Mutating a minibinder against methylmalonyl-CoA epimerase

The target is methylmalonyl-CoA epimerase from Chlorobiales.

Target sequence: MFKRIDHVAIAVKSLDESLATFRQLIDAGVAKVTLEDVPAQKVKVAFLHIGDTKIEFLEPTAADSVVSKFLEKRGEGLHHIALETDEIYSEVSTVKSRGFEPLNEPRVGAEHRLVAFLHPKETNRVLVEIVGQDAGETKAH

Starting binder sequence: MTKEELAETLKRILNSEELAEKLKGPQPILAQLIFEAEEDDDITEETVISLLAQFGVTAEEFYRYVN

Predicted structure:
Amino acid sequence: MFKRIDHVAIAVKSLDESLATFRQLIDAGVAKVTLEDVPAQKVKVAFLHIGDTKIEFLEPTAADSVVSKFLEKRGEGLHHIALETDEIYSEVSTVKSRGFEPLNEPRVGAEHRLVAFLHPKETNRVLVEIVGQDAGETKAH
Amino acid sequence: MTKEELAETLKRILNSEELAEKLKGPQPILAQLIFEAEEDDDITEETVISLLAQFGVTAEEFYRYVN
Repeated sequence: MFKRIDHVAIAVKSLDESLATFRQLIDAGVAKVTLEDVPAQKVKVAFLHIGDTKIEFLEPTAADSVVSKFLEKRGEGLHHIALETDEIYSEVSTVKSRGFEPLNEPRVGAEHRLVAFLHPKETNRVLVEIVGQDAGETKAH
Repeated sequence: MTKEELAETLKRILNSEELAEKLKGPQPILAQLIFEAEEDDDITEETVISLLAQFGVTAEEFYRYVN
């Protein structure tokens, strides 16, 4: 069962401008910002933390970034939504039986959590990420 | 290669245990690229190979996942 939205990711042209905009919207004293540079993928990432969830911003650092290709074709906006579950293997099996298409088997992704993606064709052309349990904690099934 | 074949190749690469270290596991930007390849004639085989090279995936490695 999905517990919450883990994060919402937005592709943007400028982290600085987008953060400035969202800080006007959200009380800066409540929201915490963390930054991450991913040079190999030519992306800078900012997280705007709100309670137990976060808004992720993706800025390409070069014209040949995959994120630059996204911006070129779709403009700024929603890149993906991540939904958190404690039991990713059963959740992926369940959504598959309901007619959704997993793009990958659960595998270690960001923050050492297992992740799987659903094809956007069944979710209004929005990429859905399923975020599961910590990969370092194996539990009996 | 067709758009369908290109998208299937990308899906195999996303699932590859051999390439997992180079890709740093499943990435939302690569998952999104699968959808873009299906939808957009401008996302060609050459474009995909060039993008994957940024992760250290060689053209030879890419072609190993083509049927």

Every structure and binding outcome here is predicted by computation, and none has been measured.

What happens when the starting binder, our first parent sequence, has glutamate in place of Leu14 and leucine in place of Ser16? The pair is predicted to diminish binding greatly. Leu14 lies against the target's Leu103 and Asn104, while Ser16 only grazes its Arg107. The mutant cannot be placed reliably. A charge on that partly greasy patch may be responsible, but the two mutations are not tested separately.

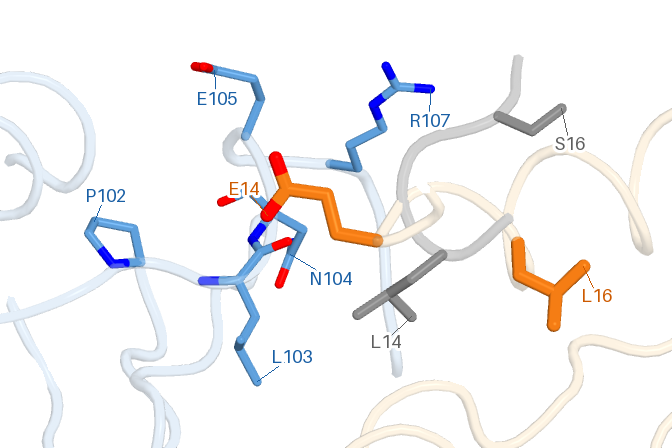
Glutamate 14 and leucine 16, laid onto the parent's pose near target Leu103, Asn104 and Arg107, with old side chains gray, new ones orange and target residues blue. The close-ups each come from a single predicted structure, whose polar contacts are dashed; the text counts only contacts that most of the models share.

What does asparagine in place of Glu39 do? The modelled interaction gets weaker, and the parent sequence stays. Glu39 forms a salt bridge with target Arg125, which the shorter, neutral asparagine hardly reaches. The binder's Glu36 also stops packing against target Arg74. Losing the charge pair is the likeliest cause.

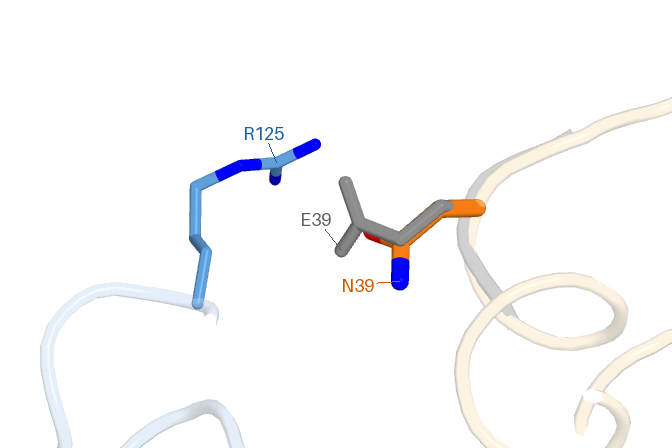
Asparagine in place of Glu39, beside target Arg125.

How about arginine in place of Gln32 with glutamine in place of Glu36? Predicted binding is about the same, so neither is kept. Arginine retains the contacts with target Phe70, His79 and Leu127 and adds a hydrogen bond to the His79 backbone, but brings positive charge near target Arg74. Gln36 gives up the salt bridge to that arginine. Gains and losses may cancel.

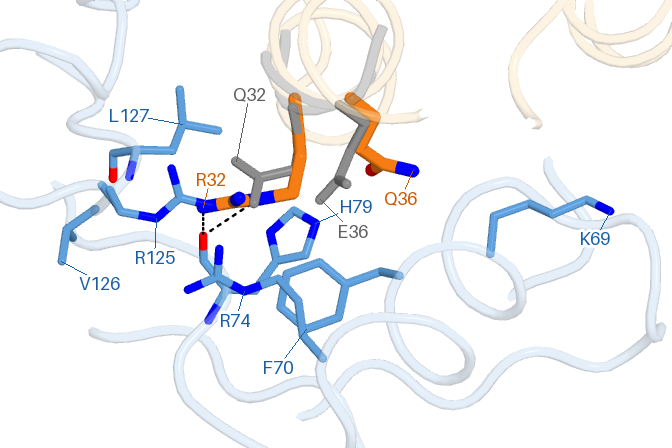
Arginine 32 and glutamine 36 among target Phe70, Arg74, His79 and Leu127.

What follows from asparagine in place of Pro28 and methionine in place of Ala31? This mutant is expected to be a much weaker binder and is dropped. In the parent's third helix, Pro28 rests on target His80 and Phe117, and Ala31 on Phe117 and Leu127. No trustworthy complex emerges for the mutant, perhaps because this surface suits compact, nonpolar side chains.

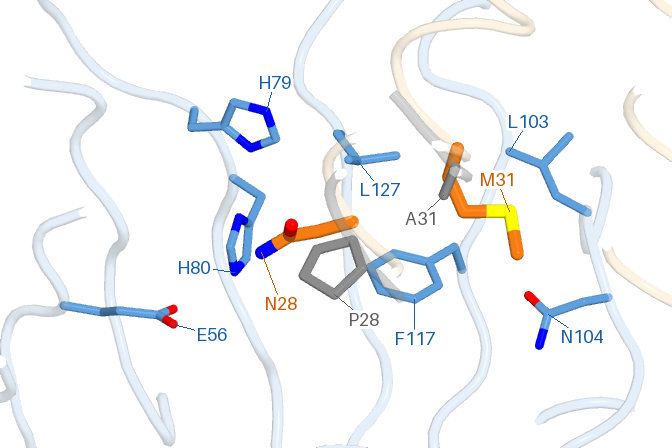
Asparagine 28 and methionine 31 near target His80, Phe117 and Leu127.

What if isoleucine goes in place of Glu38, proline in place of Asp40 and aspartate in place of Gln54? Predicted binding diminishes sharply, leaving the parent sequence standing. The original residues supply, respectively, a hydrogen bond to target His119, a salt bridge to its Lys73 and a hydrogen bond to its Asp64 backbone. All three are put at risk, but the mutant's position is too uncertain to show which matters.

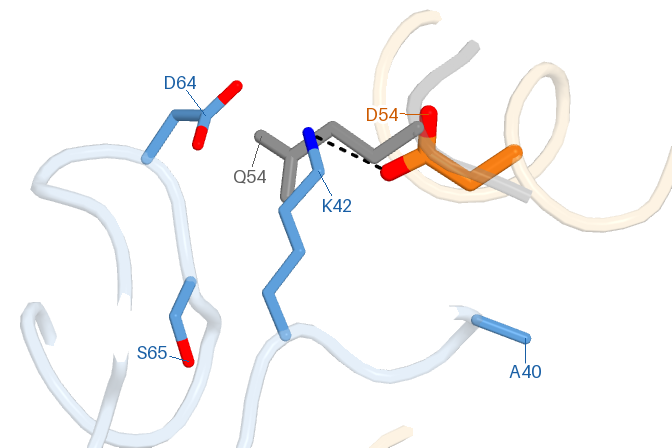
Aspartate in place of Gln54, near target Lys42 and Asp64.

How does the binder fare with isoleucine in place of Thr9, alanine in place of Pro26 and tryptophan in place of Gln32? The modelled interaction hardly changes in strength, and none is adopted. Position 9 makes no consistent contact either way. Position 26 trades target Arg107, Val115 and Phe117 for Gln41, while the binder's Gln27 picks up Val115. Tryptophan keeps target Phe70 and exchanges His79 and Leu127 for Arg74, suggesting that position 32 can accommodate bulk.

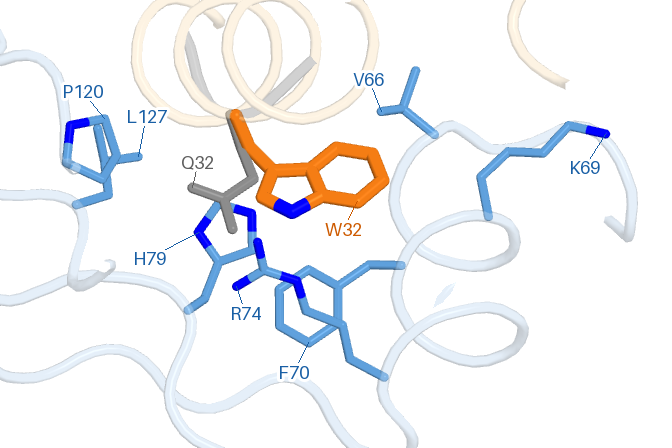
Tryptophan in place of Gln32, with target Phe70, Arg74, His79 and Leu127.

What is the effect of leucine in place of Ile29? It is predicted to boost binding, and this mutant becomes the parent sequence. Isoleucine touches target Gln41 and Val66, whereas leucine reaches Val67. The two are equal in size, so shape is the probable reason: leucine branches farther from the backbone and generally sits more comfortably in a helix.

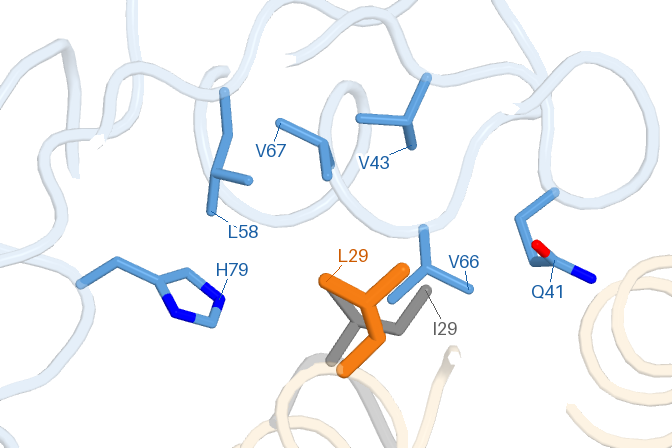
Leucine in place of Ile29, near target Gln41, Val66 and Val67.

And the reverse exchange elsewhere, isoleucine in place of Leu14? Expected binding stays level, and Leu14 remains. Isoleucine holds on to target Asn104 but loses Leu103, and the binder's Leu51 leaves target Lys69. A similar hydrophobic residue seems tolerable here despite those losses.

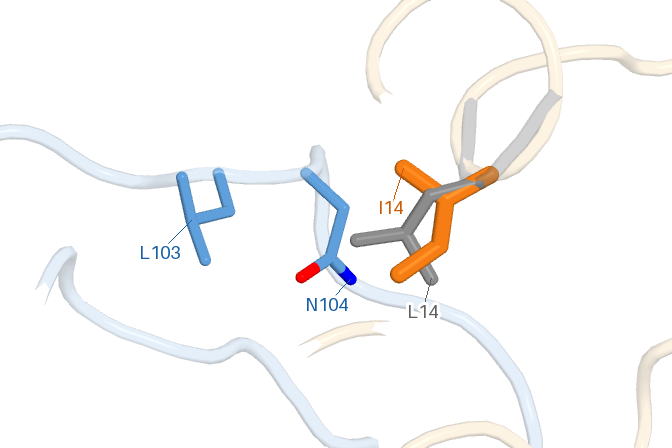
Isoleucine in place of Leu14, beside target Leu103 and Asn104.

What comes of asparagine in place of Lys11 and leucine in place of Gln54? A weaker binder is expected, so both are discarded. Asn11 hydrogen-bonds to the backbone of target Leu103 but lacks lysine's salt bridge to Glu101. Leu54 still touches target Lys42, yet its side chain cannot bond to the Asp64 backbone. The binder's Asn15 also loses its bond to the backbone of target Glu105. Any of these polar losses could contribute.

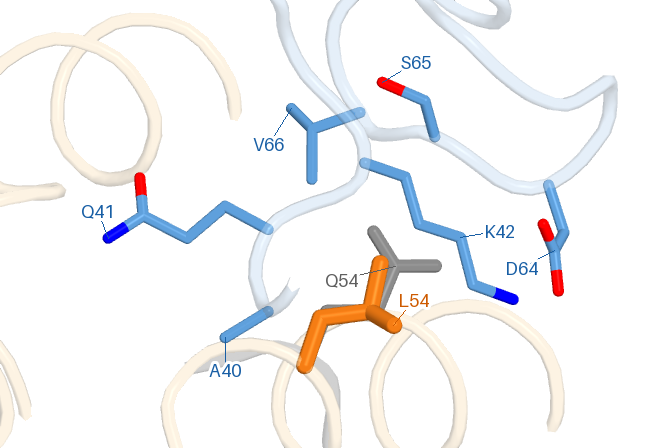
Leucine in place of Gln54, near target Lys42 and Asp64.

What about glutamate in place of both Lys11 and Lys24, with valine in place of Ile34? The modelled interaction weakens, and the parent sequence is retained. Position 11 now sets a negative charge beside target Glu101, its former salt-bridge partner. Position 24 still lies on target Val108 and Gly109, and position 34 still just brushes Leu103. That makes the reversal at 11 the main suspect, though it is not isolated.

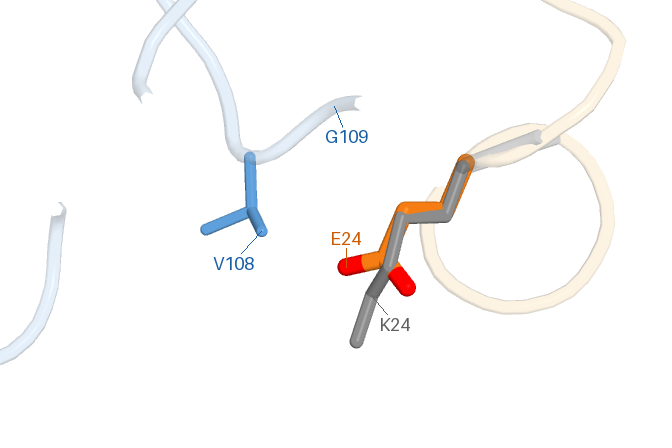
Glutamate in place of Lys24, beside target Val108 and Gly109.

What happens with histidine in place of Ala31 and alanine in place of Gln54? Together they are predicted to diminish binding and are not carried forward. Histidine keeps target Phe117 but swaps Leu127 for Leu103, while the binder's Leu14 comes off Leu103 and Asn104, possibly crowded by the ring. Ala54 also forfeits the hydrogen bond to the backbone of target Asp64, so the cost may be shared.

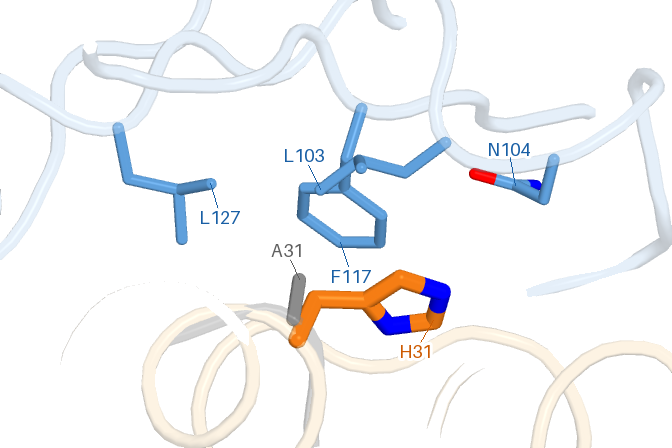
Histidine in place of Ala31, among target Leu103, Asn104, Phe117 and Leu127.

How does a mutant do with tyrosine in place of both Ile34 and Phe55, and arginine in place of Glu38? Its modelled interaction is far weaker, and it is set aside. In the parent, Ile34 skims target Leu103, Glu38 hydrogen-bonds to His119, and Phe55 leans on Gln41 and Val66. Added bulk or reversed charge could interfere, but without a dependable bound structure the cause remains open.

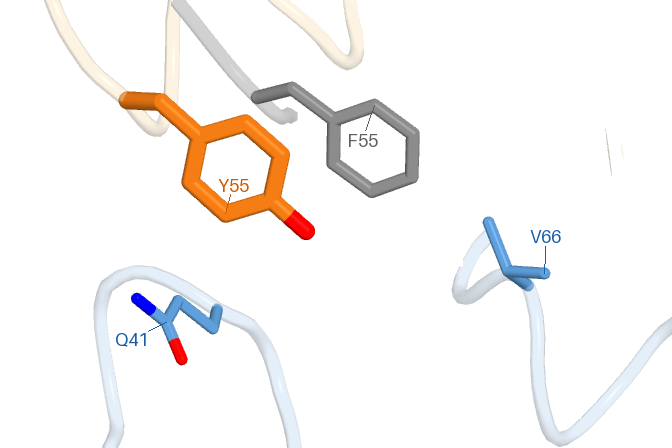
Tyrosine in place of Phe55, near target Gln41 and Val66.

What do arginine in place of Lys24 and glutamate in place of the binder's Arg64 bring? Predicted binding is essentially unchanged, as is the parent sequence. Arg24 covers target Val108 and Gly109 just as lysine does, and position 64 has no lasting contact before or after. New contacts from the binder's Leu29 and Gln54 to target Gln41 bring no evident net benefit.

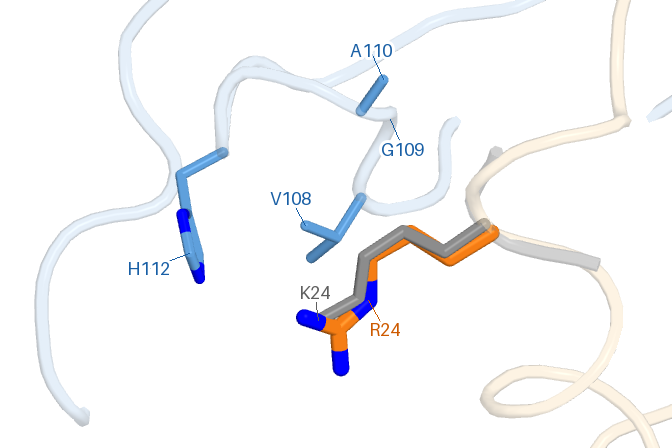
Arginine in place of Lys24, with target Val108, Gly109 and Ala110.

What does lysine in place of Glu36 do alone? The mutant is expected to be a weaker binder, so glutamate stays. Lysine lies along target Phe70 and Arg74, but turns a salt bridge with Arg74 into a meeting of like charges. Since neutral glutamine is tolerated here in an earlier pair, repulsion may matter more than the missing bridge.

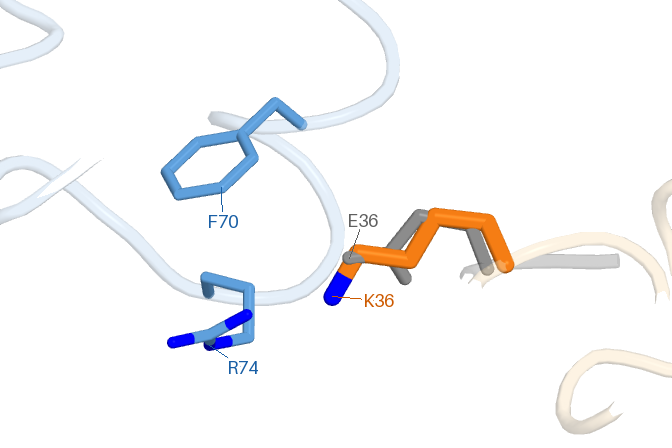
Lysine in place of Glu36, beside target Phe70 and Arg74.

What if lysine in place of Glu36 comes with aspartate in place of Pro26 and leucine in place of Ala31? The trio is predicted to diminish binding severely and is rejected. In the current parent, Pro26 touches target Gln41, Ala31 fits against Phe117 and Leu127, and Glu36 pairs with Arg74. The mutant finds no convincing placement. Lysine alone costs less, so the other mutations probably add to the damage, perhaps through crowding at 31.

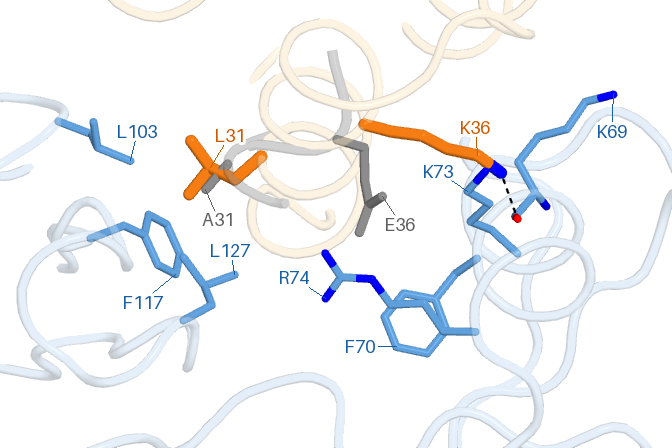
Lysine 36 and leucine 31, with target Phe70, Arg74, Phe117 and Leu127.

What results from arginine in place of Lys24, phenylalanine in place of Leu51 and asparagine in place of Gln54? The modelled interaction gets stronger, and all three enter the parent sequence. Phe51 keeps target Val66 and trades Lys69 for Asp64 and Ser65. Asn54 hydrogen-bonds to target Lys42 instead of the Asp64 backbone, and Arg24 preserves lysine's contacts. Because Arg24 makes little difference in an earlier pair, the gain may come from 51 or 54, but neither is isolated.

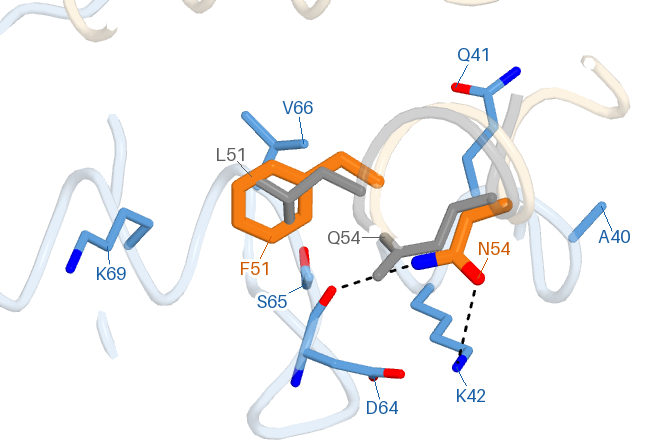
Phenylalanine 51 and asparagine 54 near target Lys42, Asp64, Ser65 and Val66.

How about proline in place of Glu17 and methionine in place of Gln32? This mutant is expected to be a stronger binder, and both mutations are kept. Pro17 gives up a faint contact with target Arg107. Methionine meets the same target Phe70, His79 and Leu127 as glutamine, and the binder's Asp40 gains a salt bridge to target Arg74. A flexible, nonpolar chain plausibly suits that largely hydrophobic site, although proline may contribute too.

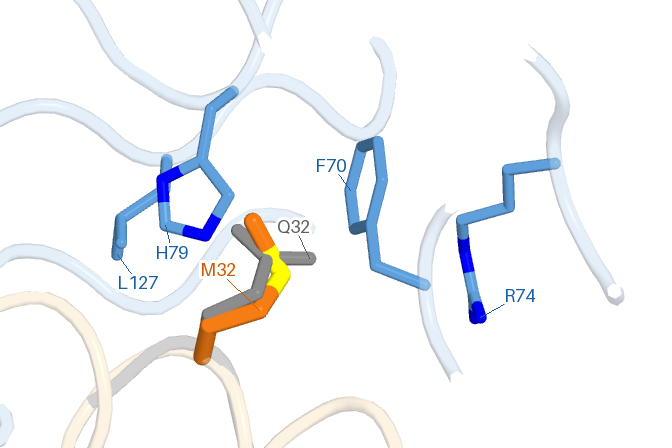
Methionine in place of Gln32, among target Phe70, Arg74, His79 and Leu127.

The best design overall carries Pro17, Arg24, Leu29, Met32, Phe51 and Asn54, and is predicted to bind far more strongly than the starting binder.

Final binder sequence: MTKEELAETLKRILNSPELAEKLRGPQPLLAMLIFEAEEDDDITEETVISFLANFGVTAEEFYRYVN

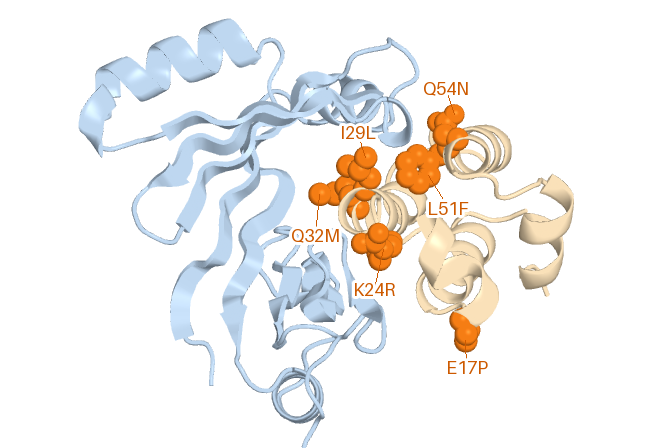
The whole final complex, with the target pale blue, the binder pale orange and side chains that differ from the start as orange spheres.

Against this target, the predictions favor a mostly nonpolar face on the binder's third helix. Compact Pro28 and Ala31 sit against target Phe117, Leu29 against Val66 and Val67, Met32 against Phe70, His79 and Leu127, and Phe35 against His119, Pro120 and Arg125. Leucine at 29 is the only gain traced to a single mutation, while position 32 accepts several long or bulky side chains. On the flanks, hydrophobic Leu14 covers target Leu103, Phe51 covers Val66 and Phe55 covers Gln41, with Arg24 lying along Val108 and Gly109.

Around that face, the predictions favor complementary polar groups: a positive residue at binder position 11 for target Glu101, acids at 36, 39, 40 and 42 for the target's Lys73, Arg74 and Arg125, and a hydrogen-bonding residue at 38 for its His119. A neutral amide looks safest at binder position 54, although it is never varied alone and Asn54 is not among the final design's contacts.

The predictions argue against a positive charge at binder position 36 and against removing the acid at 39. More tentatively, since the evidence comes from combined mutations, they disfavor enlarging Ala31, putting a charge at 14, or replacing Lys11, Pro28 or Glu38.